# Substitutions in a helical minibinder against a PEP-CTERM protein

The target is a PEP-CTERM sorting domain-containing protein from Pseudomonadota: MMKTVAFAVLALIAGVTNAGELYNNGPVVDATGVSVIGPDASTYGFGAQSGAGTFVADDFNVTAGKKWNVSSLNFLGYQTGANGFSFTSATWAIVSGDDINSGTVVASGTTGVTNGGLAGYRVTDSTLTNKQRAIYTVNADIADVTLASGHYWLAWGLAGTAASGPWQPPTSDAREGNAAQSSGGDPFETLEESGSGLSVELPFAVNGTISAVPEPETYAMLLGGLGLIGLARRRARRG

The starting design is a 71-residue minibinder: QIEELEKMIKMLKKMLKELMEEQKKSDGMDEKDKEELQQAILELIFLIASLKHMLKKAKKEEDKEKKKKQQ

This is the structural model for those sequences.
Amino acid sequence: MMKTVAFAVLALIAGVTNAGELYNNGPVVDATGVSVIGPDASTYGFGAQSGAGTFVADDFNVTAGKKWNVSSLNFLGYQTGANGFSFTSATWAIVSGDDINSGTVVASGTTGVTNGGLAGYRVTDSTLTNKQRAIYTVNADIADVTLASGHYWLAWGLAGTAASGPWQPPTSDAREGNAAQSSGGDPFETLEESGSGLSVELPFAVNGTISAVPEPETYAMLLGGLGLIGLARRRARRG
Amino acid sequence: QIEELEKMIKMLKKMLKELMEEQKKSDGMDEKDKEELQQAILELIFLIASLKHMLKKAKKEEDKEKKKKQQ
């Protein structure tokens, strides 16, 4: 009994490292603390509104030869005119595959969020001191998810208490990318900044440890499917 | 197989539309029910996308078989 417990503990210790940032998709603000709408651009933020059925997504890779144990996610967003941190939850999915619309959902959830701090402000070049669009880091502690090496998408929408948004600014480095959005129940389509017509990247981070031990299985799709049926039946009865 | 996928996609799209309409009426809904609804909508978006992909593949295979038989 003592030998069995000691062996299990040693196996766990050997596989555990401190949680840290595994991937960051780019800064949300520049060195002066702002996200500036460029001279040819007109989009303040993209809708990332779980309460309105609007979701955004962007991709990342788990390095070849590695496995990640993801324990939390960071989102960056704002609600125009909000007084302080206004976010309440994130609805998210991690999808494996090259095309988000044909990939496999590895994990998903709706997770209460915590305040990760004020990151800065979304502004125009003529409104550099405007503080109405305060961008916060939105922390979601999730049930651990193990990701094998490969290509993944993170999809998300946020909920909050203010009347506007939530809104998703692009990365402050203004790089072109492949971020996508689903609106009105439609498949994800590549986002374009409305003024410039350019594709964008969205800031987010994936946090956890590099795992030496394979792990969990996610049967959330099966349970989610049963939940969808149950939810639809409850709605039909409530009429 | 193709007919079954088409029926399932149609049923799931109808369900998604109904859930999104319920979301518009959610003012009186408690927070847990709102969160379940938000999660269900996202999961349904991905489920429908997956079935559409399967349907596209099934139709491609059927077209290949038809062309082989015509030769």

The target site consists of strands bearing F55, T91, W92, A93, V95, V105, S108 to T110 and A155, a helical stretch from S50 to A52, and loops around G53, N101 and G185. The binder meets it with two helices. Every structure and binding effect described here is computed, with none measured. Each candidate modifies the incumbent, the best design so far, and is compared with it.

## 1. L42E

Binder L42, in helix 2, rests against target F55, T91 and W92. What happens with glutamate here?

Prediction: The substitution is computed to be strongly unfavorable and is dropped. No reliable binding pose emerges, probably because a charge is costly to bury against this largely nonpolar patch.

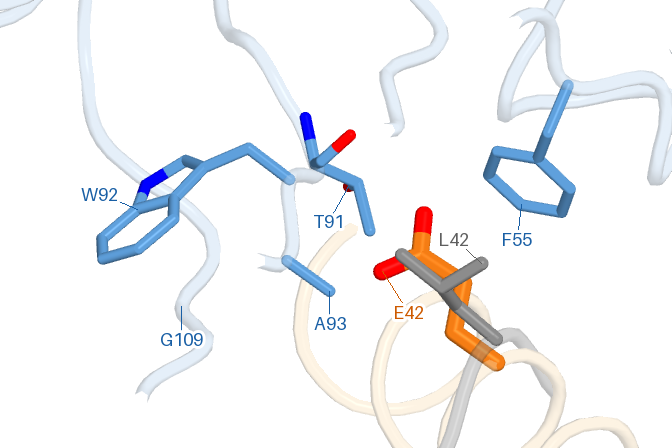
L42E is overlaid on the incumbent's pose near target F55, T91 and W92, with the old side chain gray, the new one orange and target residues blue. Only one of the repeated predictions is pictured each time, with dashes for its possible hydrogen bonds; the text follows the consensus of the predictions, so the two can differ.

## 2. E35D

Binder E35, in helix 2, lies against target T110. Does a shorter acid make a difference?

Prediction: The candidate scores about level with the incumbent, which stays. D35 still touches target T110 and adds a hydrogen bond from its own backbone, suggesting that side-chain reach matters little.

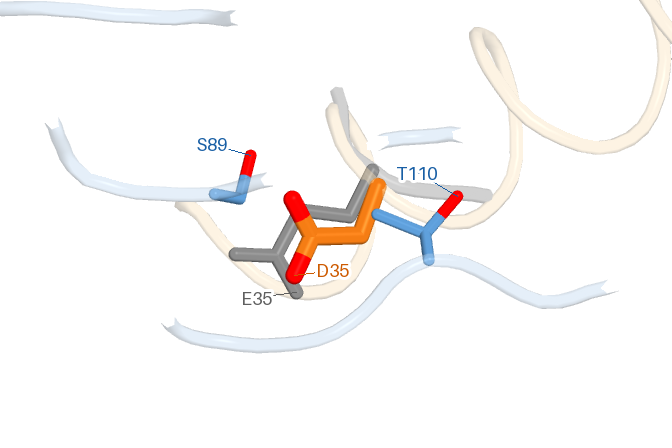
E35D is shown beside target S89 and T110.

## 3. E36D + E43P

In helix 2, binder E36 grazes target R234, while E43 hydrogen-bonds to target S108. How do aspartate and proline fare?

Prediction: Predicted affinity decreases sharply, and neither is kept. D36 has no lasting contact, and P43 only brushes target S108. Despite some new packing nearby, binder Q23 loses hydrogen bonds to the backbone of target G51 and G53. Proline, lacking a backbone NH, may distort the helix, though its effect is not isolated.

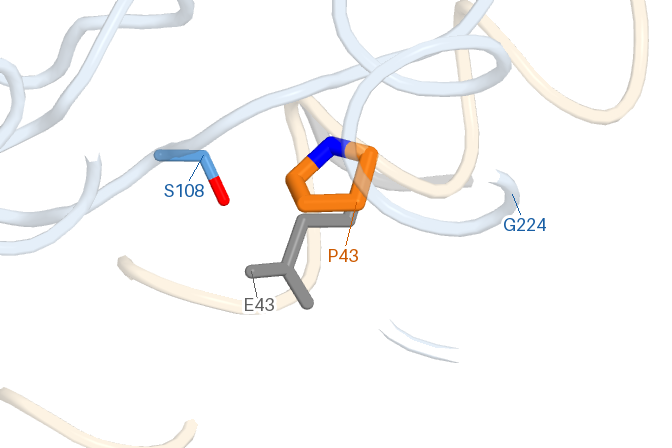
E43P is shown with target S108 and G224.

## 4. F46I

Binder F46, in helix 2, contacts target A93, V95, I100, V105, A155 and F188. What does a smaller, branched side chain do?

Prediction: F46I scores above the starting design and becomes the incumbent. I46 touches just target V95 and V105, but binder L42 now reaches target A93, among other gains and losses. Removing the ring may let the helix settle more comfortably against the strands.

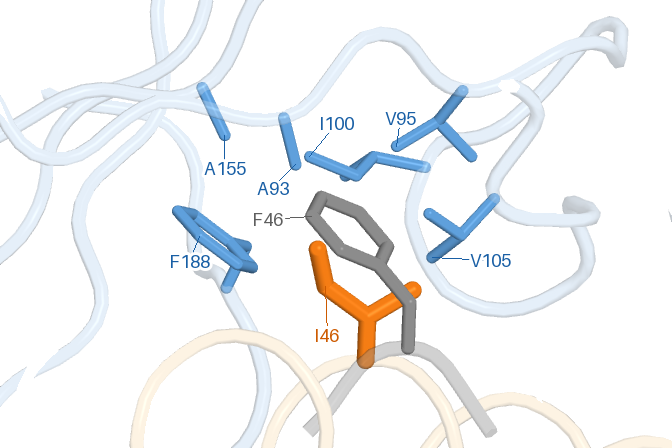
F46I is shown among target A93, V95, I100, V105, A155 and F188.

## 5. Q38H + A49T

In helix 2, binder Q38 touches and hydrogen-bonds to target S50 and T91, while A49 sits against target N101 and P187. What follows from histidine and threonine?

Prediction: The pair is predicted to be harmful and is discarded. Both positions keep their packing partners, but H38 lacks the hydrogen bond to target T91, and binder Q23 loses its bond to target G51. These losses may explain the decline, which cannot be assigned to either substitution alone.

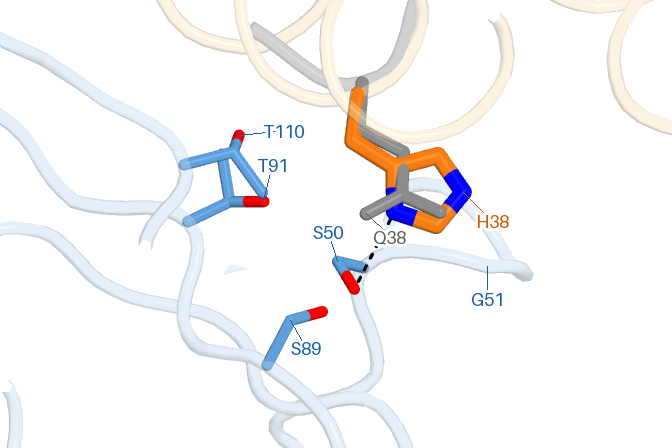
Q38H appears with target S50, G51 and T91.

## 6. E36R + E43V

Binder E36 has no stable partner on the target, whereas E43 touches and hydrogen-bonds to target S108. What if they become arginine and valine?

Prediction: Predicted affinity increases, so both join F46I in the incumbent. R36 makes no lasting contact and V43 only skims target S108, but binder Q39 gains packing with that serine and a hydrogen bond to its backbone. This adjustment, or the reduced negative charge, could be responsible; the two substitutions are not tested separately.

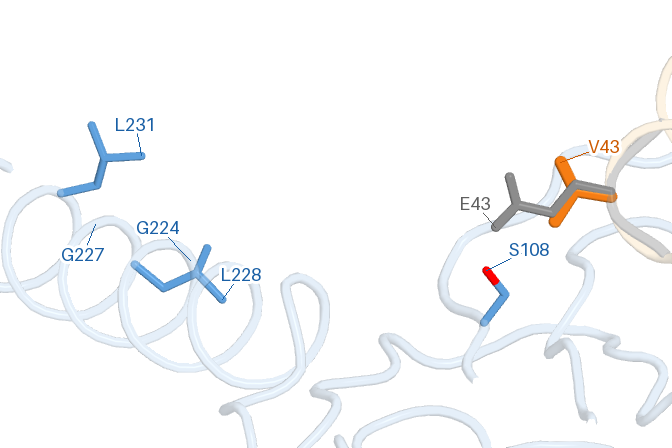
E43V is shown near target S108, G224, L228 and L231.

## 7. Q38T

Binder Q38 hydrogen-bonds to target S50 and T91. How does the shorter threonine compare?

Prediction: The substitution is computed to be neutral and is not adopted. T38 loses both bonds but packs against target S50, F55 and T91, so the added aromatic contact may compensate.

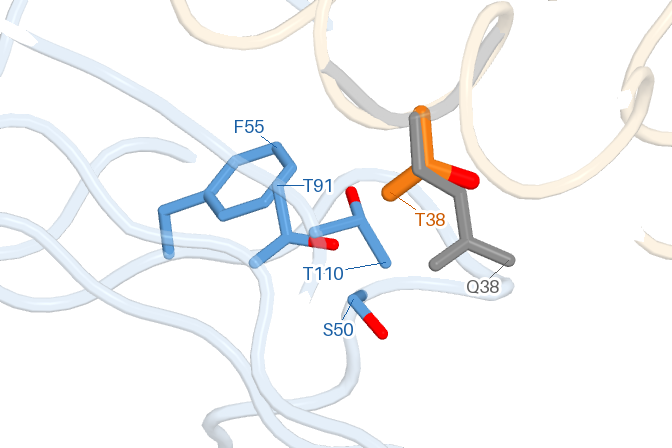
Q38T is shown with target S50, F55 and T91, with the incumbent overlaid on the new pose.

## 8. D63A

Binder D63, late in helix 2, has no persistent target contact. Does removing its charge matter?

Prediction: D63A is predicted to be harmless but brings no gain, leaving the incumbent in place. Alanine likewise stays clear of the target, which probably explains the result.

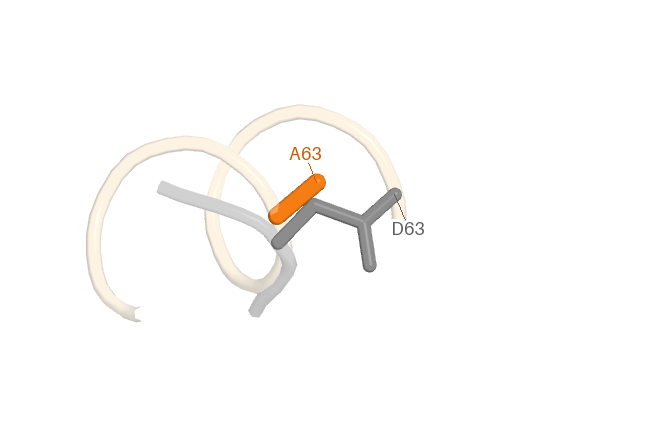
D63A is shown with no target residue close enough to draw.

## 9. M20Q

Binder M20, in helix 1, lies over target G184 and G185. What does a polar side chain of similar length do?

Prediction: Predicted affinity holds roughly steady, and methionine stays. Q20 trades the packing for a hydrogen bond to the backbone of target G184, apparently an even exchange.

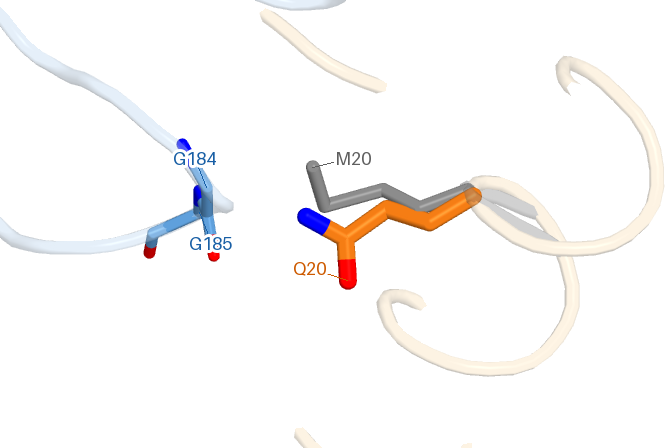
M20Q appears beside target G184 and G185, with the incumbent overlaid on the new pose.

## 10. Q23M + I46E

Binder Q23, in helix 1, hydrogen-bonds to the backbone of target S50, G51 and G53; binder I46 meets target V95 and V105. How do methionine and glutamate perform?

Prediction: The candidate scores far below the incumbent and is set aside. It cannot be placed on the target with confidence. Methionine cannot reproduce glutamine's hydrogen bonds, and glutamate brings charge to the valines, so either or both could be at fault.

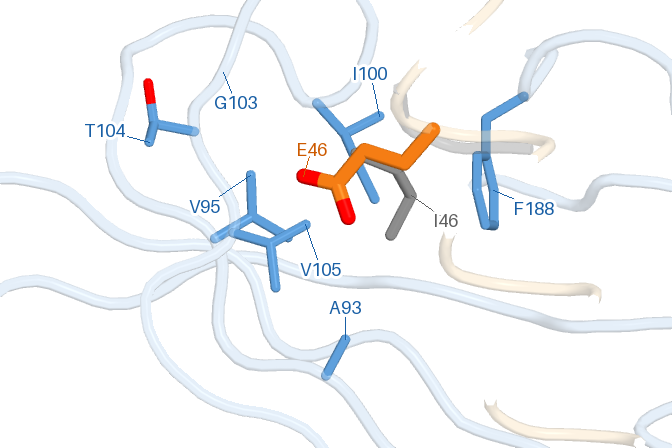
I46E is overlaid on the incumbent's pose near target V95, I100 and V105.

## 11. E35T + I41F

In helix 2, binder E35 contacts target T110, and I41 leans on target F55. What comes of threonine and phenylalanine?

Prediction: The combination is computed to be unfavorable and is not kept. T35 preserves its position's contacts, and F41 reaches target G53 as well as F55. However, binder Q23 loses its bond to target G53, and binder M20 leaves target G185. The ring may crowd helix 1, although T35 could contribute.

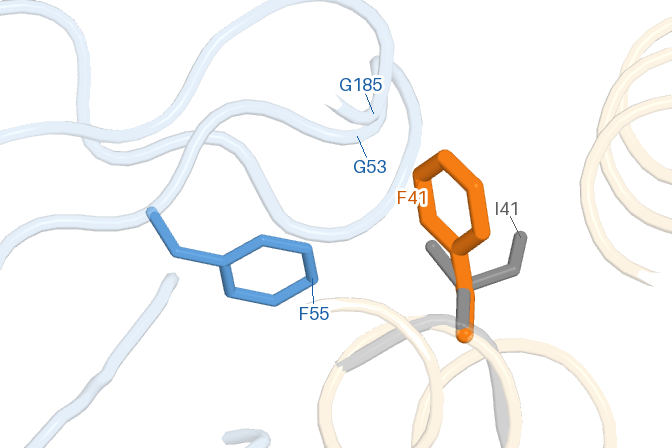
I41F is shown with target G53, F55 and G185.

## 12. I46W

Binder I46 nestles against target V95 and V105. What is the effect of tryptophan?

Prediction: Predicted affinity decreases steeply, so isoleucine remains. No dependable bound arrangement is found. Since isoleucine also outscores phenylalanine, this hydrophobic space probably has a size limit.

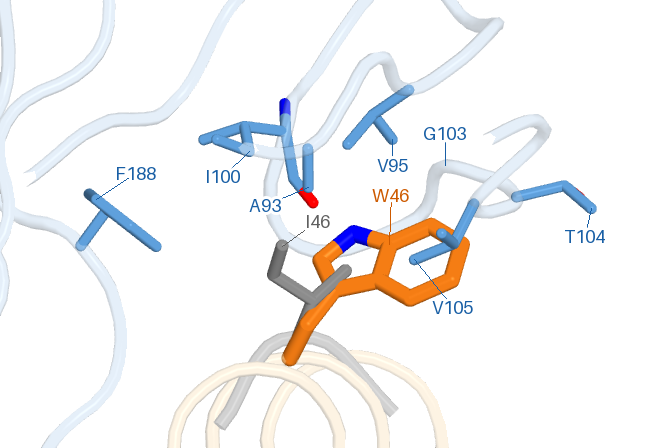
I46W is overlaid on the incumbent's pose among target V95, V105 and F188.

## 13. S50L

Binder S50, in helix 2, touches target S102 and hydrogen-bonds to the backbone of target N101 and G103. What changes with leucine?

Prediction: The two designs score about alike, and the incumbent stands. L50 keeps the backbone-to-backbone bond with target N101 and the contact with S102. The bond to target G103 disappears, as does binder A49's contact with target P187, suggesting that both are dispensable.

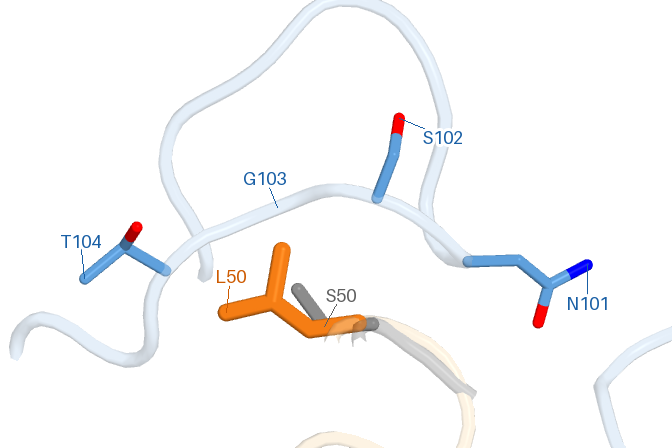
S50L appears beside target N101, S102 and G103.

## 14. L42M

Binder L42 now contacts target F55, T91, W92, A93 and A155. How does unbranched methionine compare?

Prediction: L42M scores below the incumbent and is dropped. M42 keeps those partners and adds target W156. Alongside other new contacts, binder L16 and M20 lose their hold on the target loop at G184 and G185. The longer side chain may shift how the whole binder sits.

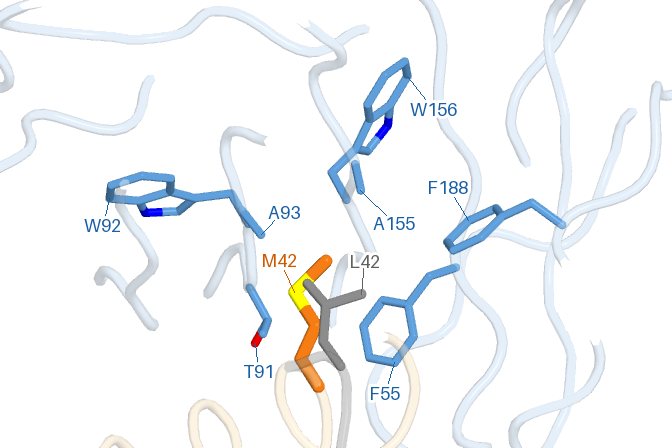
L42M is shown among target F55, T91, W92, A155 and W156.

## 15. L42D

Binder L42 fills the space beside target F55, W92 and A93. What about aspartate, similarly branched but charged?

Prediction: The substitution is predicted to be very harmful, and leucine is retained. As with glutamate, no trustworthy pose results, which points to a need for nonpolar chemistry here.

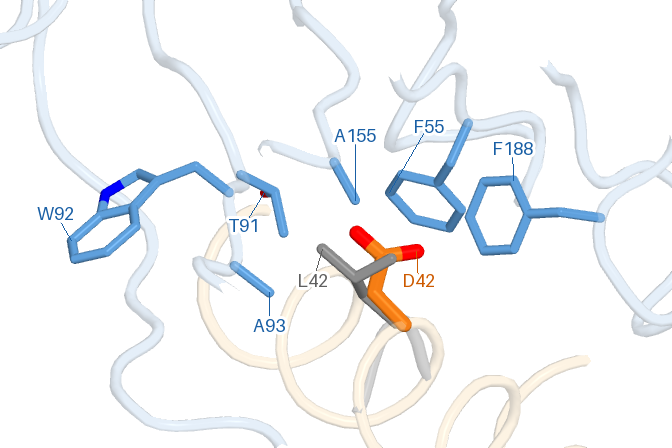
L42D is overlaid on the incumbent's pose near target F55, W92 and A93.

## 16. Q23S + I45L

Binder Q23 bonds to the backbone of target S50, G51 and G53, while I45, in helix 2, touches target F55, G185 and F188. How do serine and leucine fare?

Prediction: Predicted affinity decreases, and the pair is discarded. S23 bonds only to target G51, and L45 loses target G185, though binder I46 gains target F188. Serine's short reach and leucine's different branching are both plausible causes.

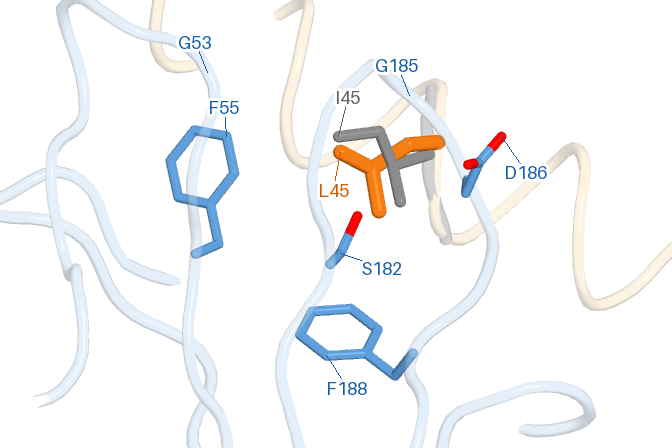
I45L appears with target F55, G185 and F188.

## 17. M20Q + Q38T

Binder M20 covers target G184 and G185, and Q38 bonds to target S50 and T91. What happens when these individually neutral substitutions are combined?

Prediction: Predicted affinity is essentially unchanged, so neither is adopted. Q20 again bonds to the backbone of target G184, while T38 now hydrogen-bonds to target T91 and T110. Both positions seem to allow alternative contacts.

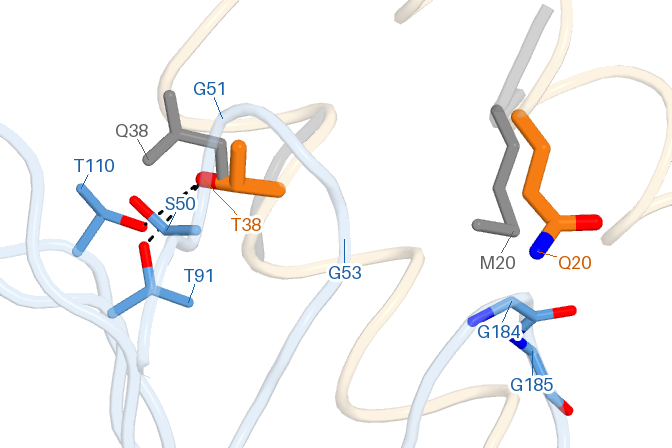
M20Q + Q38T is shown with target S50, T91, T110, G184 and G185.

## What this target wants from a binder

The best design carries E36R + E43V + F46I, scores above the start and has a confidently modelled interface: QIEELEKMIKMLKKMLKELMEEQKKSDGMDEKDKERLQQAILVLIILIASLKHMLKKAKKEEDKEKKKKQQ

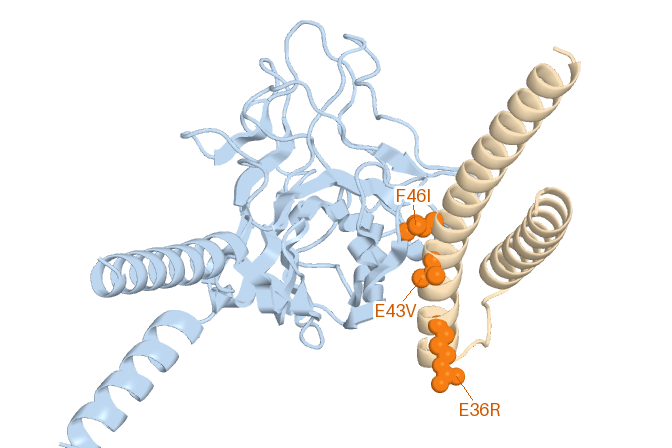
The final complex shows the target in pale blue and the binder in pale orange, with E36R, E43V and F46I as orange spheres.

The predictions favor a nonpolar core of moderately sized side chains on binder helix 2. Leucine suits position 42, against target F55, W92 and A93, and isoleucine suits position 46, against target V95 and V105. Binder I41 and I45 complete the packing around target F55.

Around that core, they favor keeping binder Q23, whose amide reaches the target backbone from S50 to G53, with binder Q39 meeting target S108. Binder R36 and V43 are favored as a pair. Positions 20, 35, 38, 50 and 63 each accept an alternative without computed gain.

The predictions argue most strongly against acids at binder position 42 and tryptophan at 46, and also disfavor methionine at 42. Glutamate at 46, proline at 43 and phenylalanine at 41 look worth avoiding too, although that evidence, like the case for Q23, comes only from paired substitutions.